# Side-chain swaps in a minibinder against a SnoaL-like protein

The target is a SnoaL-like protein from Bacillales.

Target sequence: MNNNQELLIWMNKMAVIETVSKFAYYADSREWESLQQLFTEEVTVDYTSLAGGEPITIPASMLMDNWKQSLTPLKATQHLISNHIVDFENEDRAVCRAYFQAQHDFPNSFGGSQWTLGGKYLFRFVKEHDQWKITELVMTAVWASGNQNIMNLASQHN

Starting binder sequence: MPPFYGSFDAQIAQIILRRFEASGDPADLELLHDVVLAIANGSNDPEERAAARRFLRDFFRRYRRR

Computed backbone of the complex, before any changes:
Amino acid sequence: MNNNQELLIWMNKMAVIETVSKFAYYADSREWESLQQLFTEEVTVDYTSLAGGEPITIPASMLMDNWKQSLTPLKATQHLISNHIVDFENEDRAVCRAYFQAQHDFPNSFGGSQWTLGGKYLFRFVKEHDQWKITELVMTAVWASGNQNIMNLASQHN
Amino acid sequence: MPPFYGSFDAQIAQIILRRFEASGDPADLELLHDVVLAIANGSNDPEERAAARRFLRDFFRRYRRR
């Protein structure tokens, strides 16, 4: 591998990592159009570590609708993503593994206002028109702390 | 991302159902069937599995999927 090839790999690693940062930032900022543009038209989503089921492949717009519905009623959310490991399968496909902590804030009269979920993400990417886009998202929940009932309370007060 | 607890697949099914009821698009009906089947086969909650099986039996008779 020559120096130009190594530089391109590093530039692509940085682009993948920045896409993961944008994923968290746009969701927490409620920038749904920008968030949707980070995904391929259809995306495979696997949240089965929490409730079972099977991974599902859906239009990215439906994933945006789900997150919009779930996150918007919360006073604040903050997804912190770290410990990125990027592997390239070829010039057009990549995988990023990372840790996350997702903080949720919803003041209420029934209990604590905060809930934190900690876990791991696996993102799969394809390169479309010189952009790395997320085509698969796997969330693995590892731990949680605080009052998870705020998620139910927020959904009821929409 | 929320919802990390409870059934993500069931929440997606509700979104698909609302879109299908508004649009009538057969692609939404096909996707709804696939997602509800995923719930019936794999949800950790037996009540949710049972509800998904009832939905498959009752709802899709009205719309006839092939």

All structures and rankings here are computed predictions, not laboratory measurements.

## Step 1: Asp28 to Phe, Leu31 to Arg

In the binder's second helix, Asp28 becomes Phe and Leu31 becomes Arg. The design ranks far worse, so the starting sequence remains the baseline. Leu31 originally rests against the target's Ile58 and Met62, while Asp28 only grazes that methionine. A charge may suit this nonpolar patch poorly, but the variant cannot be placed reliably, and either swap could be responsible.

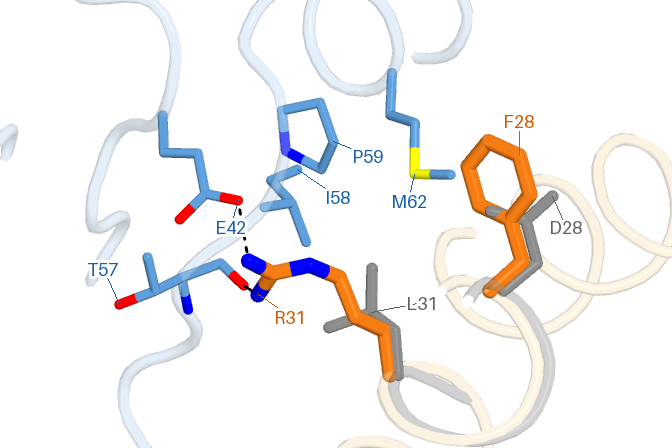
Leu31 to Arg and Asp28 to Phe near target Ile58 and Met62, with old side chains gray, new ones orange and target residues blue. The close-ups each come from a single predicted structure, whose polar contacts are dashed; the text follows the consensus of the predictions, so the two can differ.

## Step 2: Pro2 to Glu, Asn44 to Phe

With the loop swaps Pro2 to Glu and Asn44 to Phe, the binder ranks better, and both enter the baseline. Pro2 lay against target His104, whereas Glu2 finds no lasting partner. Phe44 keeps the asparagine's backbone hydrogen bond with target Ala51 and its packing against Ala51 and Gly52, and also reaches target Leu50. Covering that leucine with a nonpolar ring plausibly helps, although neither swap is tested alone.

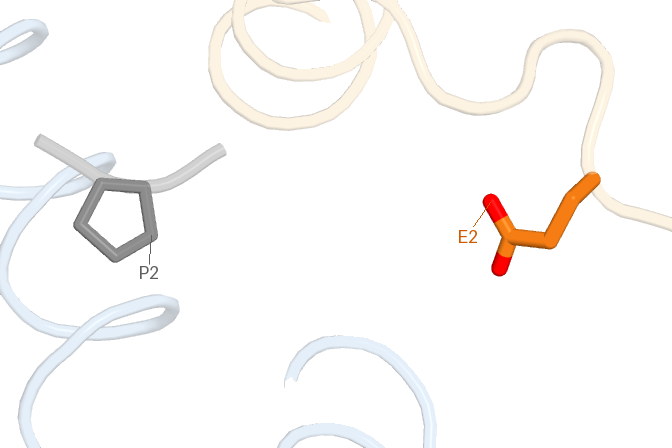
Pro2 to Glu, with the old binder laid onto the new pose and no target residue close enough to draw.

## Step 3: Gln11 to Arg, Ser43 to Ala

Swapping Gln11 to Arg in the first helix and Ser43 to Ala in a loop leaves the ranking about the same. Arginine hydrogen-bonds to target Asn66, as glutamine does, and either residue at 43 merely brushes target Ala51, Gly52 and Gly53. The baseline is unchanged.

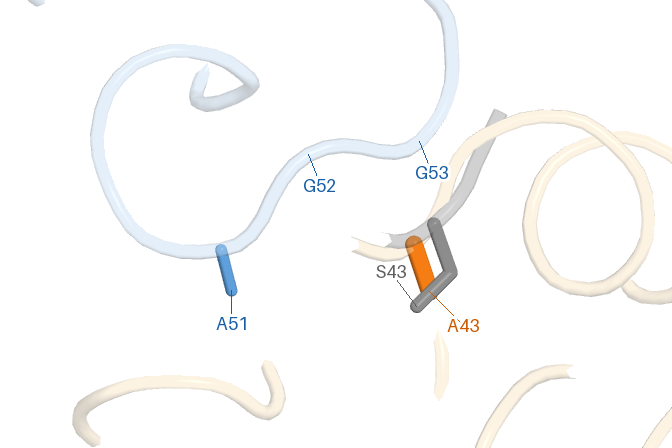
Ser43 to Ala beside target Ala51, Gly52 and Gly53.

## Step 4: Gln11 to Arg, Val35 to Ile

Paired with Val35 to Ile in the second helix, Gln11 to Arg ranks far worse, and neither is kept. Arg11 now touches target Asn66 without a hydrogen bond. Ile35 meets target Ile56 as valine did, but binder Asp9 loses its contact there. These modest changes do not readily explain so large a drop.

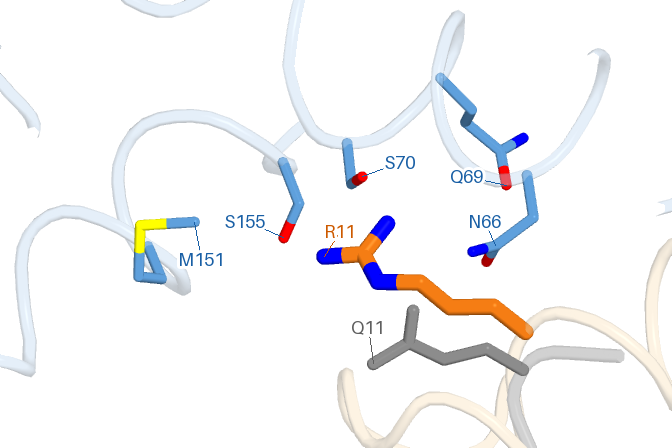
Gln11 to Arg near target Asn66, Gln69 and Ser70.

## Step 5: Ile15 to Asp, Asp28 to Val, Leu31 to His, Gly42 to Tyr

The helix swaps Ile15 to Asp, Asp28 to Val, Leu31 to His and Gly42 to Tyr together rank far worse and are dropped. No dependable complex emerges, so the old contacts offer the only clues. Ile15 sits against target Asp65 and Asn66, where another carboxylate could be repelled. Histidine brings polarity toward target Ile58, Pro59 and Met62, and tyrosine might crowd the backbone hydrogen bond between Gly42 and target Gly53.

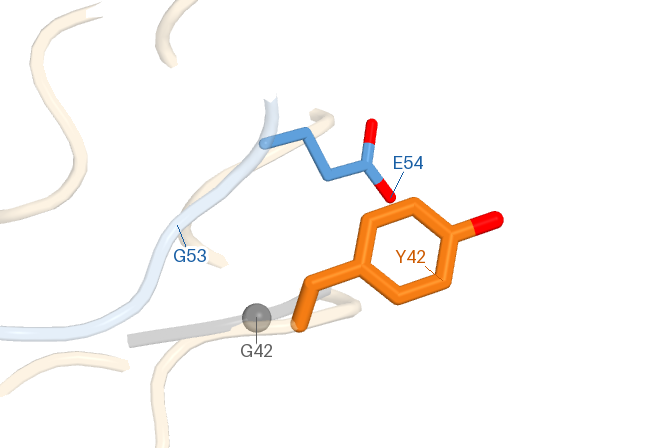
Gly42 to Tyr near target Gly53 and Glu54, with the variant laid onto the earlier design's pose.

## Step 6: Gly6 to Asn, Asp9 to Gln, Gln11 to Arg, Ser43 to Ala

This step combines Gly6 to Asn, Asp9 to Gln, Gln11 to Arg and Ser43 to Ala. It ranks better and becomes the baseline. In the opening loop, Asn6 hydrogen-bonds to target Asn152, where glycine had no consistent partner. In the first helix, Gln9 gives up aspartate's bond to the target Glu54 backbone and its contact with Ile56. The other two swaps made little difference in step 3, which suggests that the gain depends on Asn6, Gln9 or both.

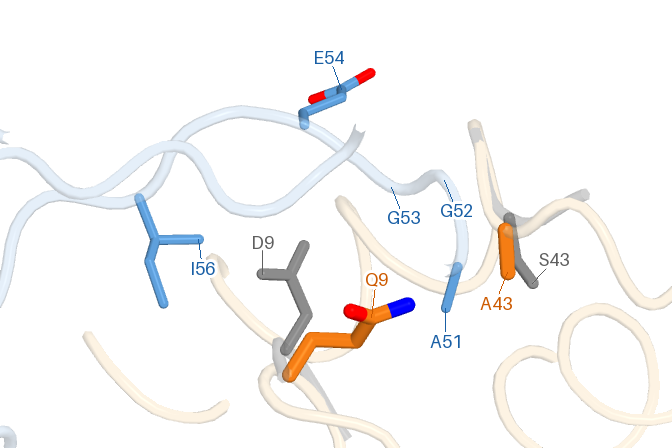
Asp9 to Gln and Ser43 to Ala beside target Ala51 through Glu54 and Ile56.

## Step 7: Arg11 to Val, Ala43 to Met

Changing Arg11 to Val and Ala43 to Met ranks far worse, and the baseline stands. The variant's placement is uncertain. Valine's side chain cannot supply the hydrogen bond to target Asn66, and methionine may be too bulky beside the target's Ala51 to Gly53 loop.

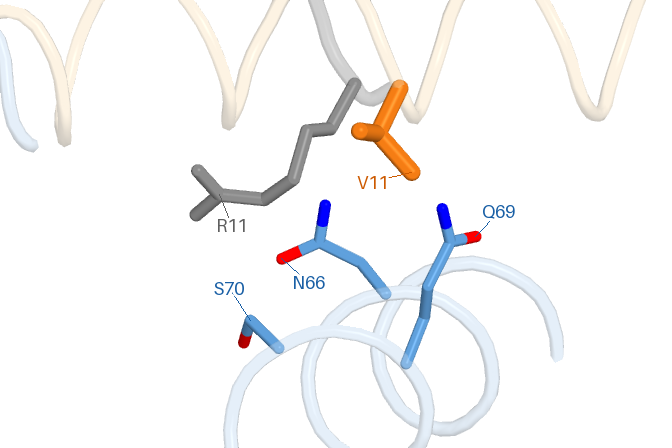
Arg11 to Val near target Asn66, Gln69 and Ser70.

## Step 8: Ile16 to Leu, Arg19 to Val

The first helix takes Ile16 to Leu and Arg19 to Val, a pair that ranks worse and is set aside. Both positions still touch target Met62, but valine forfeits arginine's salt bridge with target Asp65 and its hydrogen bonds to Ser61, a likely cost. Binder Ile15 also slips off target Met62, while binder Asn41 gains contact with target Glu54.

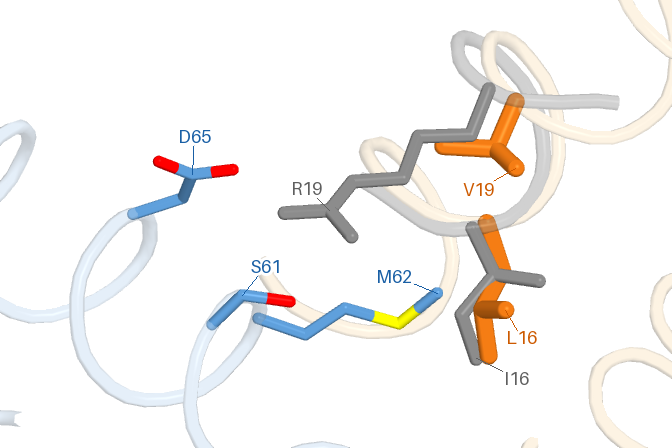
Arg19 to Val and Ile16 to Leu beside target Ser61, Met62 and Asp65.

## Step 9: Phe8 to Trp, Arg11 to Leu, Leu31 to Gln, Val35 to His

A design carrying Phe8 to Trp, Arg11 to Leu, Leu31 to Gln and Val35 to His ranks far worse and is discarded. It has no trustworthy modelled fit. In the baseline, Phe8 of the first helix nestles among target Val45, Tyr47, Ile56, Leu63 and Asn66, where tryptophan may be too large. Leu11 cannot keep the side-chain bond to target Asn66, and Gln31 and His35 put polar groups where nonpolar ones met target Ile58, Met62 and Ile56.

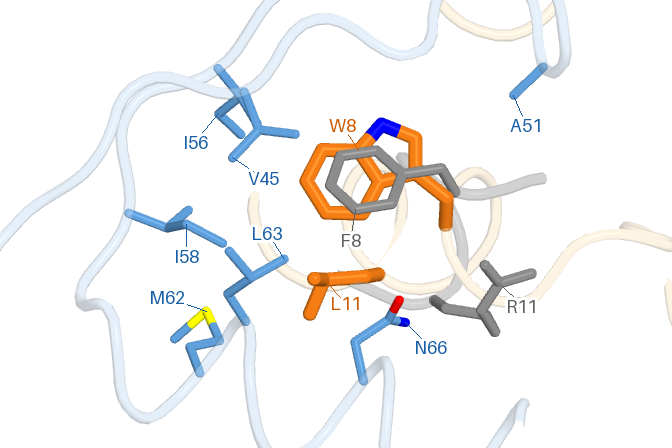
Phe8 to Trp and Arg11 to Leu near target Val45, Ile56, Leu63 and Asn66.

## Step 10: Arg19 to Phe, Phe44 to Leu

Arg19 to Phe with Phe44 to Leu ranks far worse, leaving the baseline in place. The prediction settles on no clear arrangement. As in step 8, position 19 can no longer pair with target Asp65, and leucine may cover target Leu50 less well than the ring does.

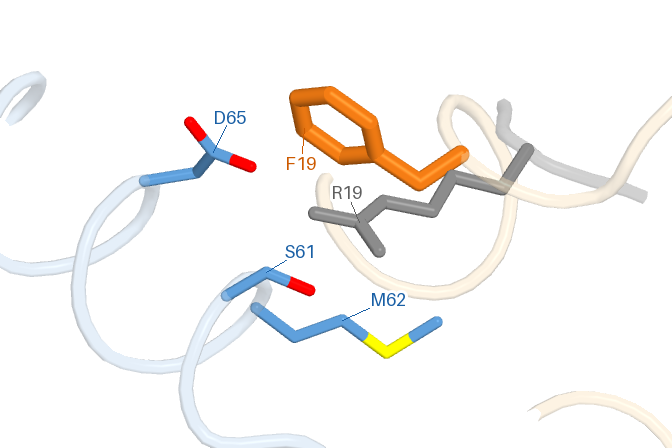
Arg19 to Phe beside target Ser61, Met62 and Asp65.

## Step 11: Asp28 to Ser, Phe44 to Arg

After Asp28 to Ser and Phe44 to Arg, the binder ranks far worse, and neither swap is retained. Arg44 keeps the backbone bond with target Ala51 and adds bonds to the backbone of target Thr48 and Ser49, but loses the ring's packing along Leu50 to Gly52. Ser28 no longer grazes target Met62, and binder Val35 parts from target Ile56. The new hydrogen bonds apparently do not make up for these losses.

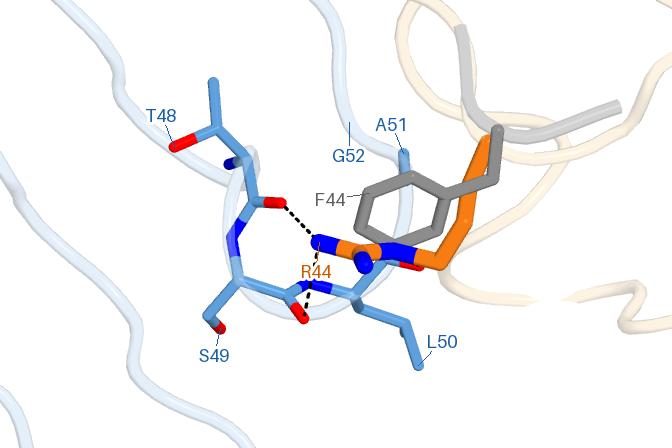
Phe44 to Arg beside target Thr48 through Gly52.

## Step 12: Ile15 to Pro, Ile16 to Met, Leu31 to Val, Phe44 to Asn

The set Ile15 to Pro, Ile16 to Met, Leu31 to Val and Phe44 to Asn ranks far worse and is not adopted. With no reliable complex to inspect, the cause is uncertain. Proline may distort the first helix where Ile15 meets target Met62, Asp65, Asn66 and Gln69. Met16 and Val31 reshape side chains that also meet Met62, and Asn44 removes the ring introduced in step 2.

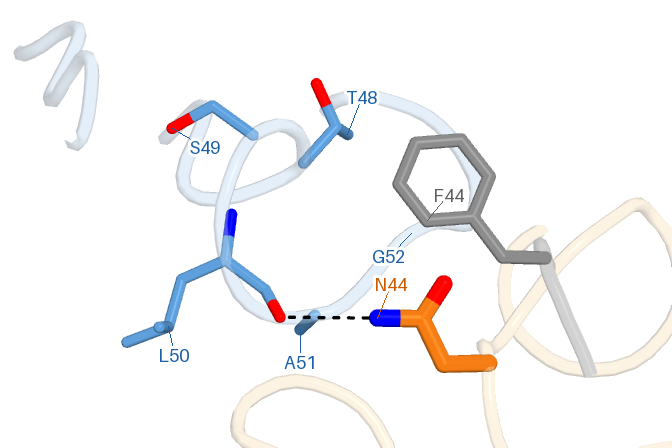
Phe44 to Asn beside target Thr48 through Gly52.

## Step 13: Ile12 to Tyr, Asn41 to Lys

Ile12 to Tyr in the first helix and Asn41 to Lys in the second rank far worse together, so the baseline holds. Tyr12 keeps isoleucine's contacts with target Ile56, Ile58 and Asn66 and adds Leu63, while Lys41 loses a faint contact with target Glu54. Despite some gains nearby, binder Phe8 leaves target Ile56, and binder Arg19 loses part of its hold on target Ser61. The larger ring may be displacing its neighbours.

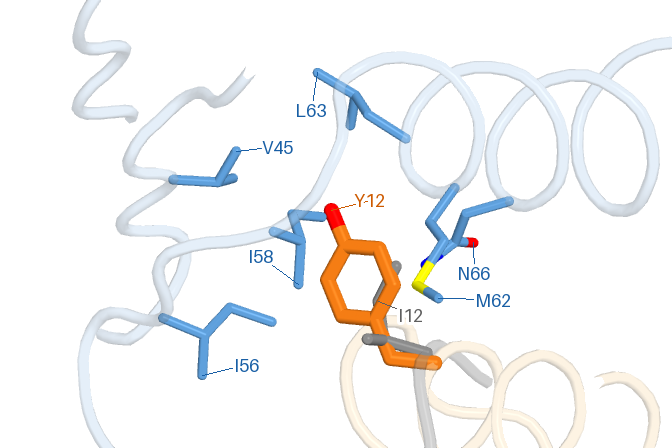
Ile12 to Tyr among target Ile56, Ile58, Leu63 and Asn66.

## Step 14: Ile15 to Val, Phe44 to Tyr

With Ile15 to Val and Phe44 to Tyr, the design ranks about level with the baseline, which stays. Val15 keeps target Met62, Asp65 and Asn66 but no longer reaches Gln69. Tyr44 preserves the ring's contacts and adds a hydrogen bond to the backbone of target Thr48. Both swaps largely conserve side-chain character, which may be why they are tolerated.

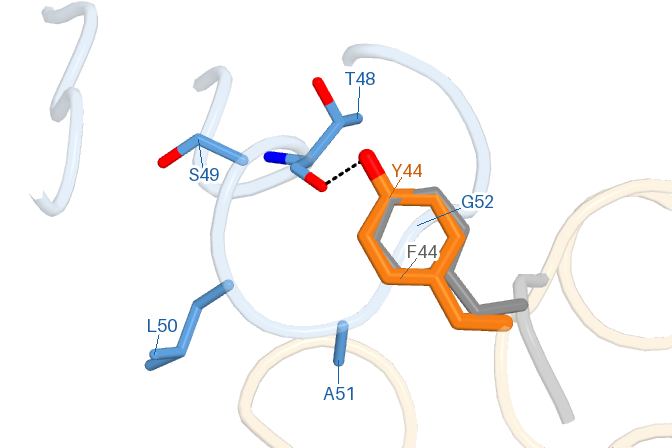
Phe44 to Tyr beside target Thr48 through Gly52.

## Step 15: Phe8 to Met, Val35 to Ile

Swapping Phe8 to Met and Val35 to Ile ranks better, and both join the baseline. Met8 keeps target Val45, Tyr47 and Asn66, trading Ile56 and Leu63 for Trp67, while Ile35 stays on target Ile56. Binder Asn6 and Gln9 gain hydrogen bonds to the backbone of target Met151 and Ala51, respectively, although binder Arg19 and Leu31 lose some contacts. Flexible methionine may let the binder settle differently. Ile35 also appeared in step 4's far worse design, so its effect may depend on its neighbours.

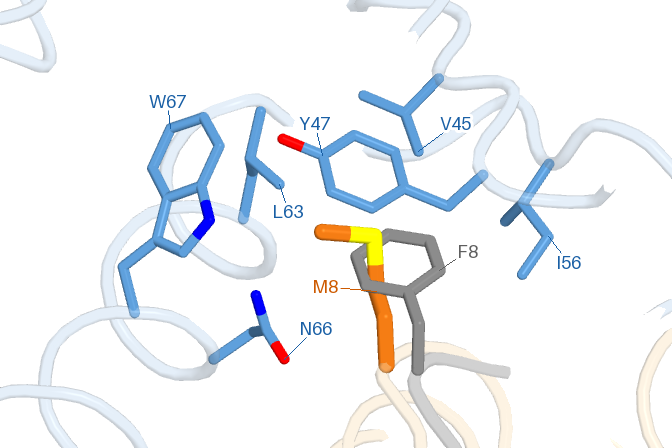
Phe8 to Met among target Val45, Tyr47, Ile56, Leu63, Asn66 and Trp67.

## Step 16: Ala22 to Glu, Leu31 to Val

Combining Ala22 to Glu in the first helix with Leu31 to Val ranks worse, and neither is kept. Before and after, position 22 has no stable target partner and position 31 only skims target Thr57 and Ile58. Binder Asn6 loses its bond to the target Met151 backbone, but the local contacts do not explain the decline.

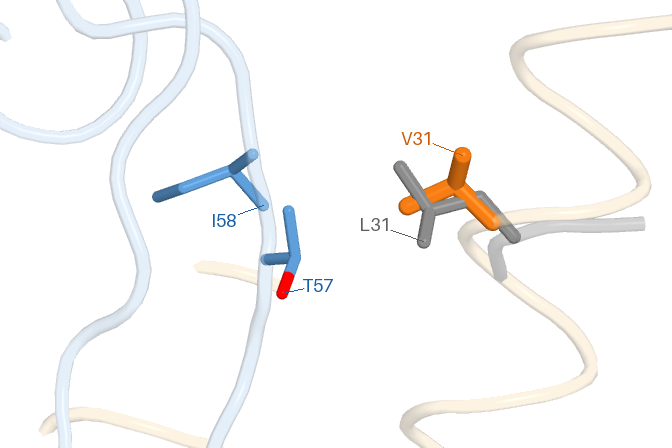
Leu31 to Val near target Thr57 and Ile58.

## The resulting design

The best design is that of step 15, which ranks far better than the start and has a confidently predicted interface. It carries Pro2 to Glu, Gly6 to Asn, Phe8 to Met, Asp9 to Gln, Gln11 to Arg, Val35 to Ile, Ser43 to Ala and Asn44 to Phe.

Final binder sequence: MEPFYNSMQARIAQIILRRFEASGDPADLELLHDIVLAIANGAFDPEERAAARRFLRDFFRRYRRR

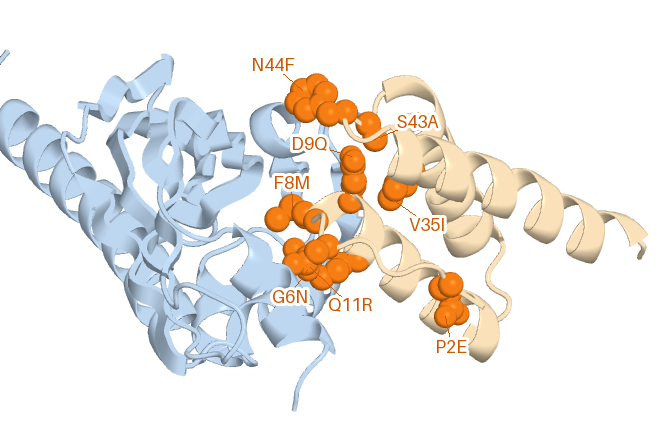
The whole final complex, with the target pale blue, the binder pale orange and side chains that differ from the start as orange spheres.

## What this target wants from a binder

The predictions favor a nonpolar centre of moderately sized side chains: Met8 against target Val45, Tyr47 and Trp67, Ile12 and Ile35 against target Ile56, and Ile15 and Ile16 against target Met62. At the target's Leu50 to Gly53 stretch, they favor Phe or Tyr at binder position 44, with backbone hydrogen bonds from that residue and Gly42.

Around this centre, the favored side chains are polar: Arg19 for target Asp65 and Ser61, Arg or Gln at 11 for target Asn66, Asn6 for target Asn152, and Gln9 for the target Ala51 backbone.

Designs rank worse when they remove Arg19, make position 11 nonpolar, enlarge positions 8 or 12, put Asp or Pro at 15, replace Leu31 or lose the ring at 44. Each of these swaps came with others, so the cautions are inferences from combinations.